Substitutions in a minibinder against a LuxR-type helix-turn-helix protein

An arginine, charged at its tip and hydrocarbon along its stem, sits beside histidines and valines on a helix of the target, an HTH luxR-type domain-containing protein from Actinomycetes.

Target sequence: MRPRHHDPLARLTPREREVLESMAQGLTNQAIAAALTVSERAVEKHIGNIFTKLDLPPSDTHHRRVSAVLRLKG

Starting binder, 73 residues: SPEEAARRELDRAGGRATKLAVEFVELKKRGELSPSEARSIIRKLNEAADRMKTPESREVLRSQARFLERLAQ

Predicted structure:
Amino acid sequence: MRPRHHDPLARLTPREREVLESMAQGLTNQAIAAALTVSERAVEKHIGNIFTKLDLPPSDTHHRRVSAVLRLKG
Amino acid sequence: SPEEAARRELDRAGGRATKLAVEFVELKKRGELSPSEARSIIRKLNEAADRMKTPESREVLRSQARFLERLAQ
């Protein structure tokens, strides 16, 4: 285990972290909702909160999902 | 409905794009991303885009391929 004195993910709730980890596996929002026994709208809300907490700006391309996941892997 | 099918397709495209991008970057971080592996991952994104029925789903995958192409240069 590595020491982590810089943790960009510290602002995420445990549920948001679970959602981000599922995104990293390539799960669809539908699959994440099923796995966590929540609605797809709840998953979408968690993903929006994740983007906000990681300061990921809006983009014309679909990079925010990937950028968030790379923060987890970082 | 056509709207629901398009939404499901877009969700699948997003998941696929994310998984392949993670594979690419993790290999790169470990120093294990050869040029042929980079090309293979980029090819998979474009092949997945070719199978999509809607322009929006295709663009999700193609934009990801273009981004990884830039990282590979």
């Amino acid at each position: 285990m590595r020491p982590r004195h810089h943790d960009p993910l510290a602002r995420l709730t445990p549920r948001e972290r679970e959602v981000l980890e599922s995104m990293a596996q390539g799960l669809t929002n539908q699959a994440i909702a099923a796995a966590l026994t929540v609605s797809e709208r709840a998953v979408e809300k968690h993903i929006g909160n994740i983007f906000t907490k990681l300061d990921l700006p809006p983009s014309d391309t679909h990079h925010r999902r990937v950028s968030a996941v790379l923060r987890l892997k970082g | 409905s056509p709207e629901e099918a398009a939404r499901r397709e877009l969700d699948r495209a997003g998941g696929r794009a994310t998984k392949l991008a993670v594979e690419f970057v993790e290999l790169k971080k470990r120093g294990e991303l050869s040029p042929s592996e980079a090309r293979s991952i980029i090819r998979k994104l474009n092949e997945a885009a070719d199978r999509m029925k809607t322009p929006e789903s295709r663009e999700v995958l193609r934009s990801q391929a273009r981004f990884l192409e830039r990282l590979a240069q």

That arginine is Arg65. The binder's first helix runs past it, reaching from the target's Thr28, Asn29 and Gln30 to its Lys73, while the binder's third helix meets target His63. Every structure and every change in binding described here is a computational estimate, not a measurement. Each candidate is made from the current lead, initially the starting binder.

1. Does R8Y/T18E/V22M/F67H sacrifice binding strength? Prediction: Yes, a great deal. In the lead, binder Arg8 forms a salt bridge with target Glu40, Thr18 hydrogen-bonds to target Arg65, Val22 rests on target Val69, and Phe67 meets target His63. The candidate has no reliable placement on the target. Losing the salt bridge or putting charge beside a valine could hurt, but neither is tested alone.

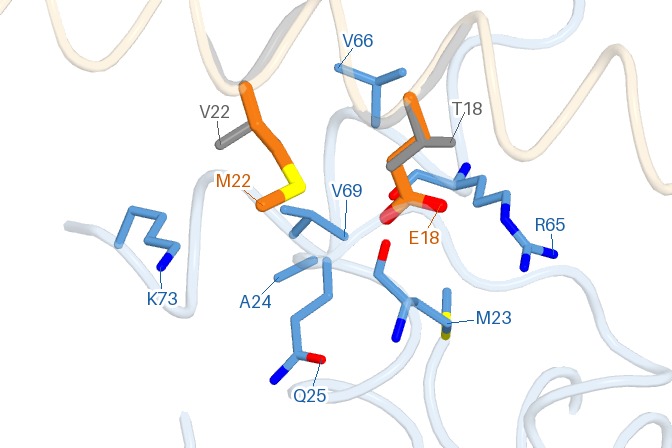
T18E/V22M laid onto the lead's pose near target Arg65, Val69 and Lys73, with old side chains gray, new ones orange and target residues blue. Only one of the repeated predictions is pictured each time, with dashes for its possible hydrogen bonds; the text follows the consensus of the predictions, so the two can differ.

2. Would the V25P candidate bind more tightly or more loosely than the current lead? Prediction: Far more loosely. Binder Val25 lies against target Leu70, whereas proline keeps no lasting contact, and neighboring Glu26 stops packing against target Lys73. Proline lacks the backbone hydrogen that a helix needs, so it probably distorts this stretch.

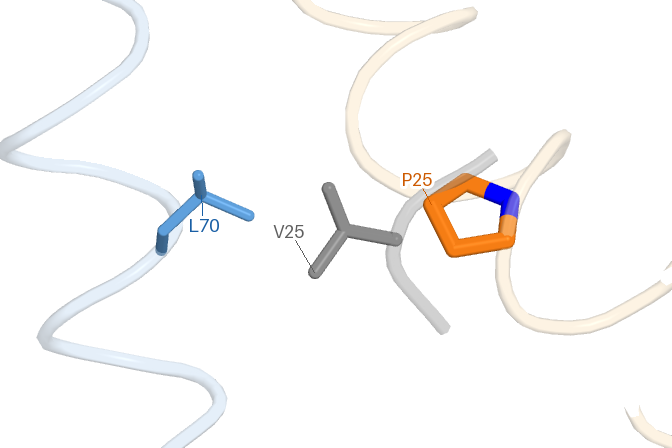
V25P beside target Leu70.

3. Relative to the current lead, is D11E/A21Q/E26L a tighter or a looser binder? Prediction: Much looser. Binder Asp11 originally hydrogen-bonds to the backbone of target Asn29 and Gln30, Ala21 fits against target Val66, and Glu26 pairs with target Lys73. With substitutions spread along the first helix, no dependable arrangement emerges, and the damage cannot be apportioned.

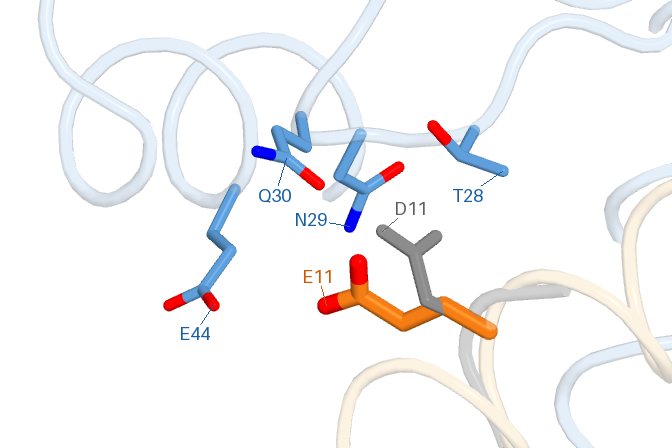
D11E near target Thr28, Asn29, Gln30 and Glu44.

4. Does D11E alone raise, lower or preserve binding? Prediction: It lowers it sharply. Besides its hydrogen bonds, binder Asp11 nestles against target Thr28 and Asn29. Glutamate keeps the charge and adds just one methylene, yet the binder's placement becomes uncertain. Aspartate's shorter reach seems to be what positions the carboxylate against the target backbone. This substitution could by itself explain the previous result.

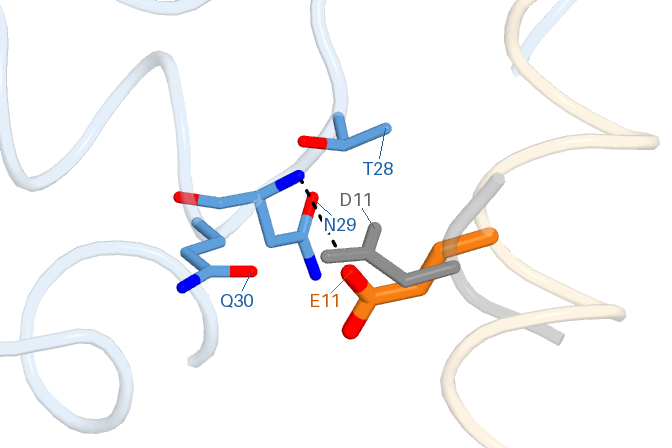
D11E beside target Thr28, Asn29 and Gln30.

5. Does T18V sacrifice binding strength? Prediction: No, strength improves. Binder Thr18 hydrogen-bonds to target Arg65 and touches Val69. Valine, similar in shape but with a methyl for the hydroxyl, gives up that bond and packs against target Ala24, Gly26, Arg65, Val66 and Val69. This largely nonpolar patch apparently rewards the exchange, even though binder Glu26 and Phe67 lose some packing. T18V is carried forward.

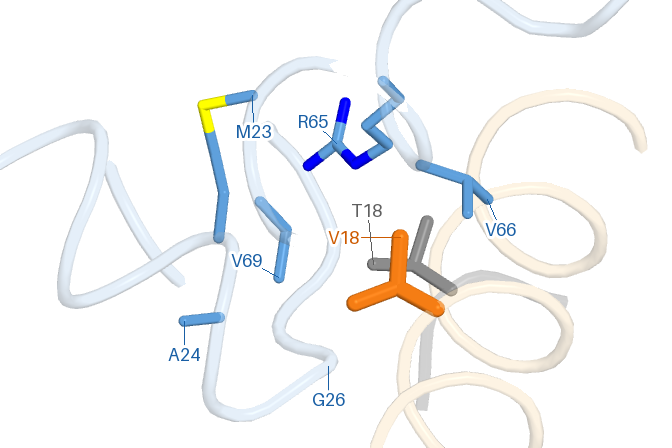
T18V among target Ala24, Gly26, Arg65, Val66 and Val69.

6. Would D11V/G15E/K29P/F67P hold the target more tightly or more loosely than the current lead? Prediction: Much more loosely. Valine cannot reproduce the hydrogen bonds of binder Asp11, and proline displaces Lys29, which bonds to the backbone of target Lys73. Prolines may also disturb the first and third helices. Without a trustworthy bound structure, these causes remain conjecture.

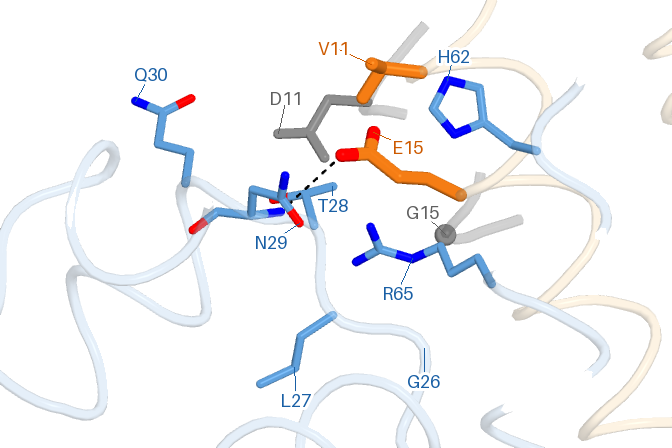
D11V/G15E near target Gly26, Thr28, Asn29 and Gln30.

7. Is V18D/E26V/K29E/Q64L a tighter or a looser binder than the current lead? Prediction: Far looser. Binder Val18 gives way to a charge, Glu26 and Lys29 are no longer there to engage target Lys73, and Gln64, which leans on target Val66, becomes leucine. The new contacts are unresolved, though burying aspartate among the target's valines is a plausible cost.

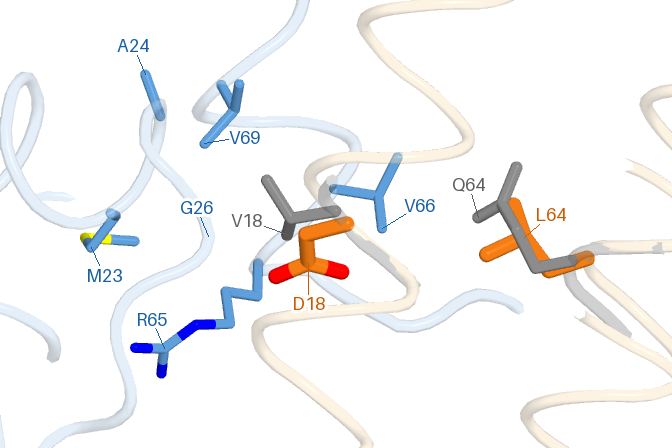
V18D/Q64L superimposed on the lead's pose near target Arg65, Val66 and Val69.

8. Does A17Y/V18I/E26W/V60T raise, lower or preserve binding? Prediction: It lowers it greatly. In the lead, binder Ala17 grazes target Val66, Val18 occupies the adjacent patch, Glu26 pairs with target Lys73, and Val60 has no lasting partner. The candidate finds no convincing fit. Larger side chains may crowd the first helix away, but isoleucine cannot be judged separately.

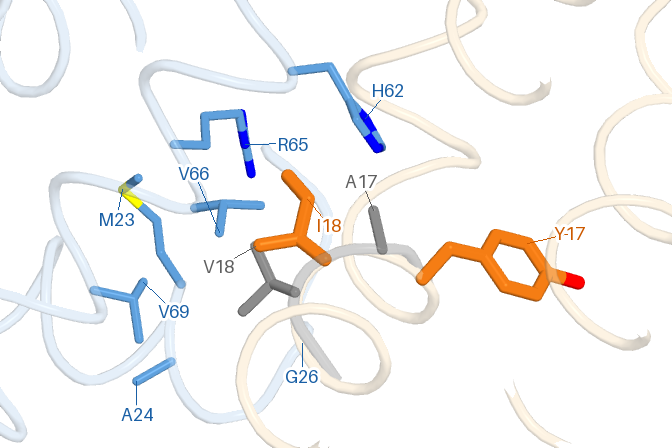
A17Y/V18I near target His62, Arg65, Val66 and Val69.

9. Does R7K/K19F/V22T/V25A give up binding strength? Prediction: Yes, heavily. Binder Lys7 gains a salt bridge with target Glu44, Phe19 skims target Gln25 and Gly26 as lysine does, and Thr22 retains valine's contact with target Lys73. Binder Ala25, however, scarcely reaches target Leu70. That lost nonpolar packing is a likely contributor, and the new bridge does not rescue the candidate.

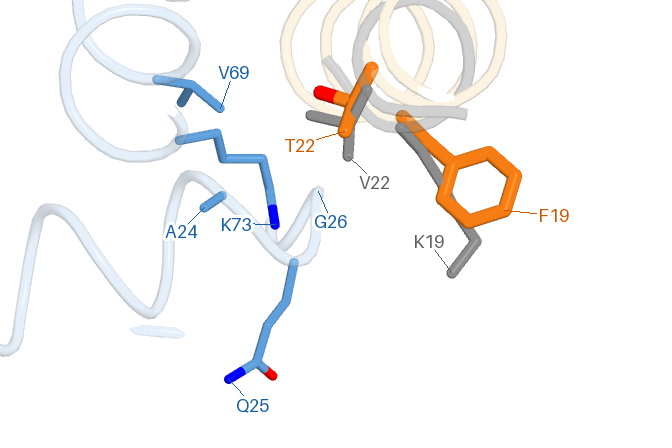
K19F/V22T near target Gln25, Gly26, Val69 and Lys73.

10. Would R8K/K29Y/V60L bind more tightly or more loosely than the current lead? Prediction: More loosely, by a wide margin. In the lead, binder Arg8 engages target Gln30 and Glu40, while Lys29 bonds to the backbone of target Lys73. Lysine keeps arginine's charge but lacks its broad, flat tip, and tyrosine replaces a flexible amine. Both ends of the interface may suffer, although the candidate cannot be placed reliably.

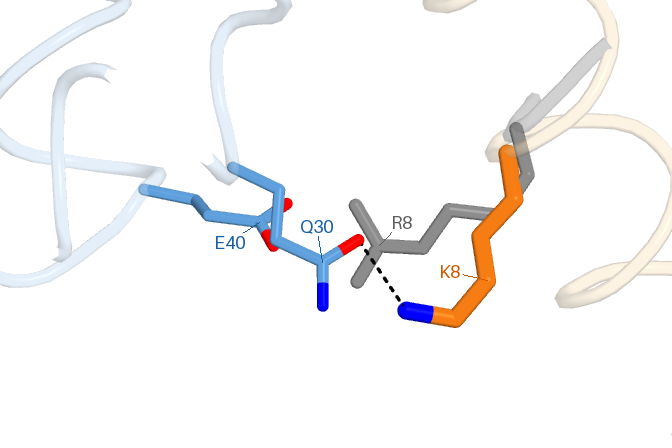
R8K beside target Gln30 and Glu40.

11. Relative to the current lead, is G15A/R16I/S34T tighter or looser? Prediction: Tighter. Binder Gly15 only brushes target Gly26 and Leu27, whereas alanine's methyl settles against Thr28 in the same loop. Binder Val18 loses its contact with target Gly26. Binder positions 16 and 34 make no steady contact before or after, so alanine's packing and preference for helices offer the likeliest explanation, though it is not isolated. All three substitutions are carried forward.

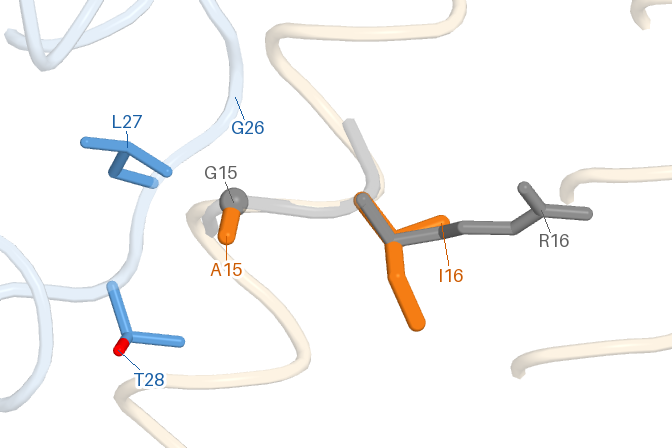
G15A/R16I with target Gly26, Leu27 and Thr28.

12. Does E26Y raise, lower or preserve binding? Prediction: It lowers it. Binder Glu26 now only grazes target Lys73, and tyrosine finds no stable partner. Elsewhere, binder Lys29 loses its bond to that lysine's backbone, and Gln64 leaves target Val66. A negative charge near the target's lysine may help align the binder even without close contact.

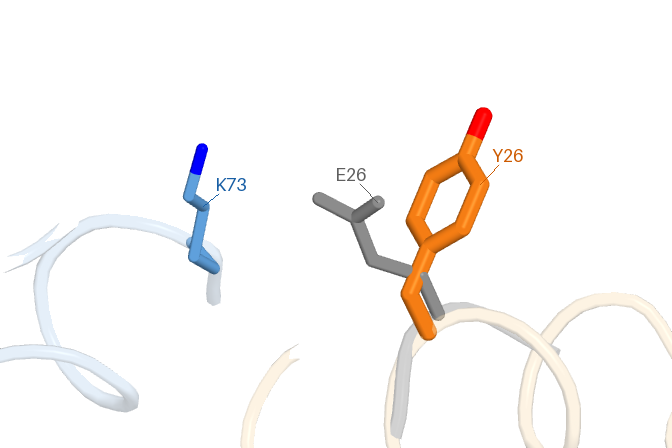
E26Y with target Lys73.

13. Does D11T/A15P/Q64M sacrifice binding strength? Prediction: Yes, severely. Threonine removes the carboxylate of binder Asp11, proline enters the helix where Ala15 meets target Thr28, and methionine replaces Gln64 beside target Val66. No clear binding mode results. Lost hydrogen bonds and a bent helix are both reasonable suspects.

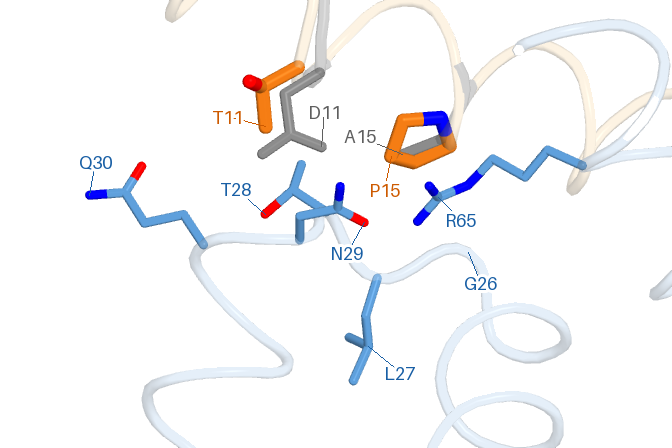
D11T/A15P overlaid on the lead's pose near target Thr28, Asn29 and Gln30.

14. Would A15M/A17Q/V25K bind more tightly or more loosely than the current lead? Prediction: Far more loosely. Binder Met15 keeps target Thr28 and adds Gly26, Gln17 gains a bond to the backbone of target His62 and presses on Val66, and Lys25 still meets target Leu70. Binder Lys29 shifts its bond to target Gly74, while Val18 and Gln64 both lose target Val66. With contacts gained as well as lost, the cause is unclear; added bulk may unseat the helix.

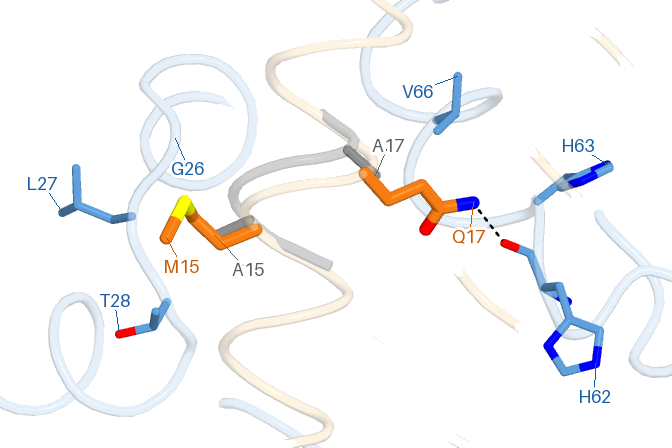
A15M/A17Q near target Gly26, Thr28, His62 and Val66.

15. Compared with the current lead, is V22Y/K29R/V60Y/Q64T tighter or looser? Prediction: Much looser. Binder Tyr22 extends valine's contact with target Lys73 to Ala24 and Val69, Tyr60 stays on target His62, and the backbone of Ser63 gains a bond to target His63. But binder Arg29 loses lysine's bond to the target backbone, and Thr64 hardly reaches target Val66. Those losses may outweigh the extra aromatic packing.

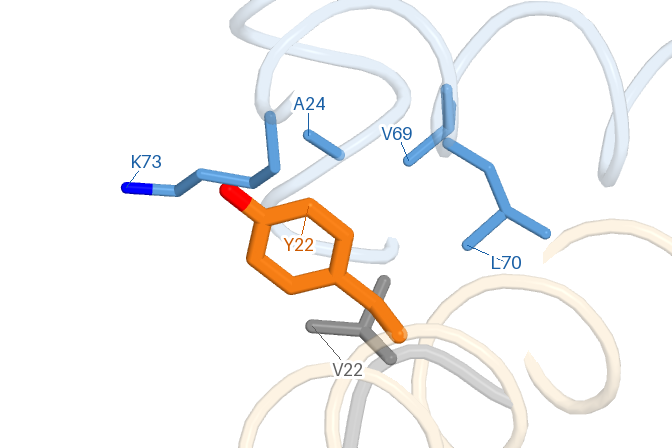
V22Y among target Ala24, Val69, Leu70 and Lys73.

16. Does G14S/V25H/I41V/Q64R raise, lower or preserve binding? Prediction: It raises it. Where binder Gly14 merely brushes target Arg65, serine packs against and hydrogen-bonds to target His62. Binder His25 keeps target Leu70 and adds a bond to the backbone of Gly74. Binder Arg64 keeps target Val66 and adds a bond to His63, while binder position 41 remains without steady contact. Adding hydrogen bonds while retaining packing probably helps, though no single substitution can take the credit. All four are carried forward.

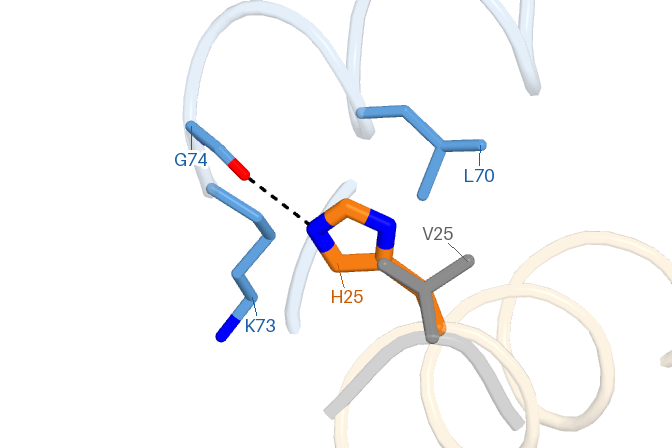
V25H beside target Leu70, Lys73 and Gly74.

17. Does D11Q/S14A/K19L/K29Q cost binding strength? Prediction: Yes, a large amount. The binder loses the Asp11 carboxylate facing target Asn29 and Gln30, the Ser14 hydroxyl facing target His62, and the Lys29 amine facing target Lys73. Its position on the target becomes doubtful. Glutamine can form hydrogen bonds, but may lack the geometry or charge that suits these backbone sites.

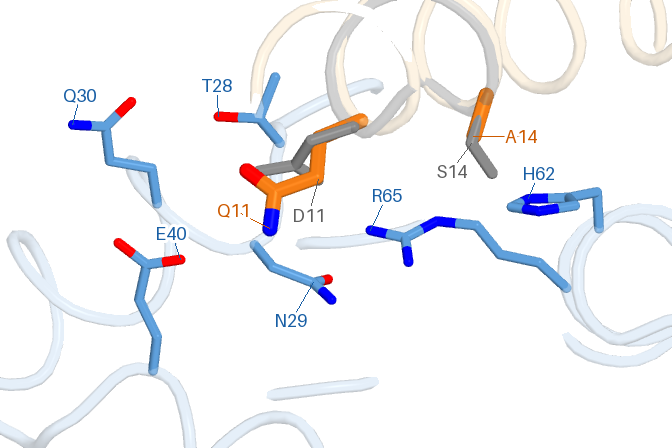
D11Q/S14A laid onto the lead's pose near target Asn29, Gln30 and His62.

18. Would S14K/V18D/V60S/R64T bind more tightly or more loosely than the current lead? Prediction: Far more loosely. Binder Asp18 forms a salt bridge with target Arg65 but gives up valine's packing against Val66 and Val69. Binder Lys14 turns to target Arg65, positions 10, 14 and 60 lose target His62, and Thr64 loses the bond to target His63. The new charge pair, even with fresh packing by binder Val22 and Phe67, appears a poor exchange.

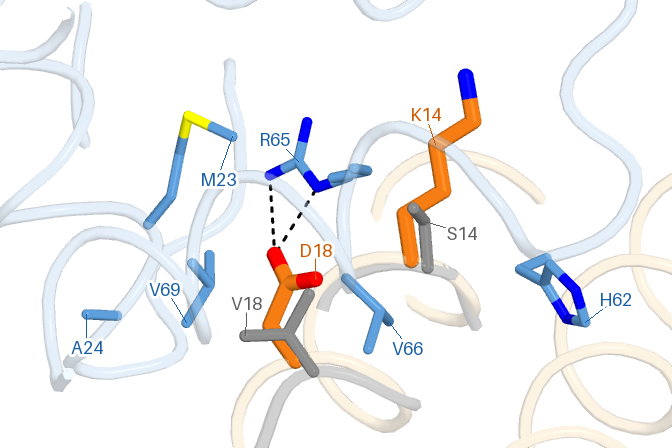
S14K/V18D near target His62, Arg65, Val66 and Val69.

The best design overall is candidate 16, which carries G14S/G15A/R16I/T18V/V25H/S34T/I41V/Q64R. It has a confidently modelled interface and is predicted to bind far better than the starting binder.

Final sequence: SPEEAARRELDRASAIAVKLAVEFHELKKRGELTPSEARSVIRKLNEAADRMKTPESREVLRSRARFLERLAQ

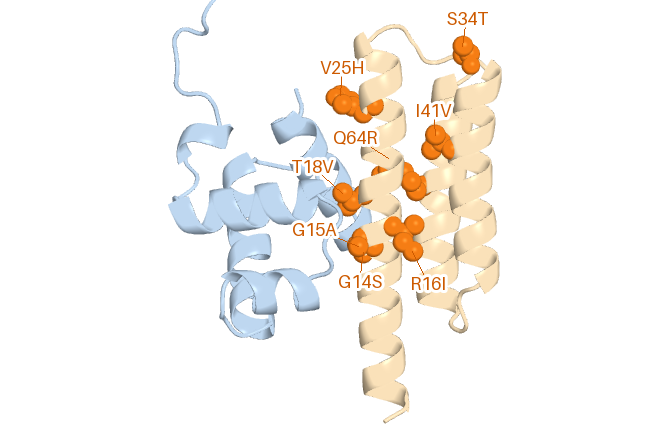
The whole final complex, with the target pale blue, the binder pale orange and side chains that differ from the start as orange spheres.

The predictions favor an unbroken first helix with aspartate at binder position 11, against the backbone of target Asn29 and Gln30, and a compact nonpolar valine at 18, against target Arg65, Val66 and Val69. Single substitutions support both choices, and also favor glutamate over tyrosine at binder position 26.

With less certainty, since these substitutions come in groups, they favor a small hydrogen-bonding serine at binder position 14 for target His62 and alanine at 15 for target Thr28. Binder His25 and Arg64 combine packing with hydrogen bonds, and Lys29 reaches the backbone of target Lys73. The binder's nonpolar Leu10, Ala21, Val22 and Val60 complete the surface.

The predictions disfavor proline in the contacting helix, even a slightly longer acid at binder position 11 and, more tentatively, charge at 18 or bulk at 15 and 17. In these candidates, a new salt bridge or extra aromatic contact does not make up for losing established packing and hydrogen bonds.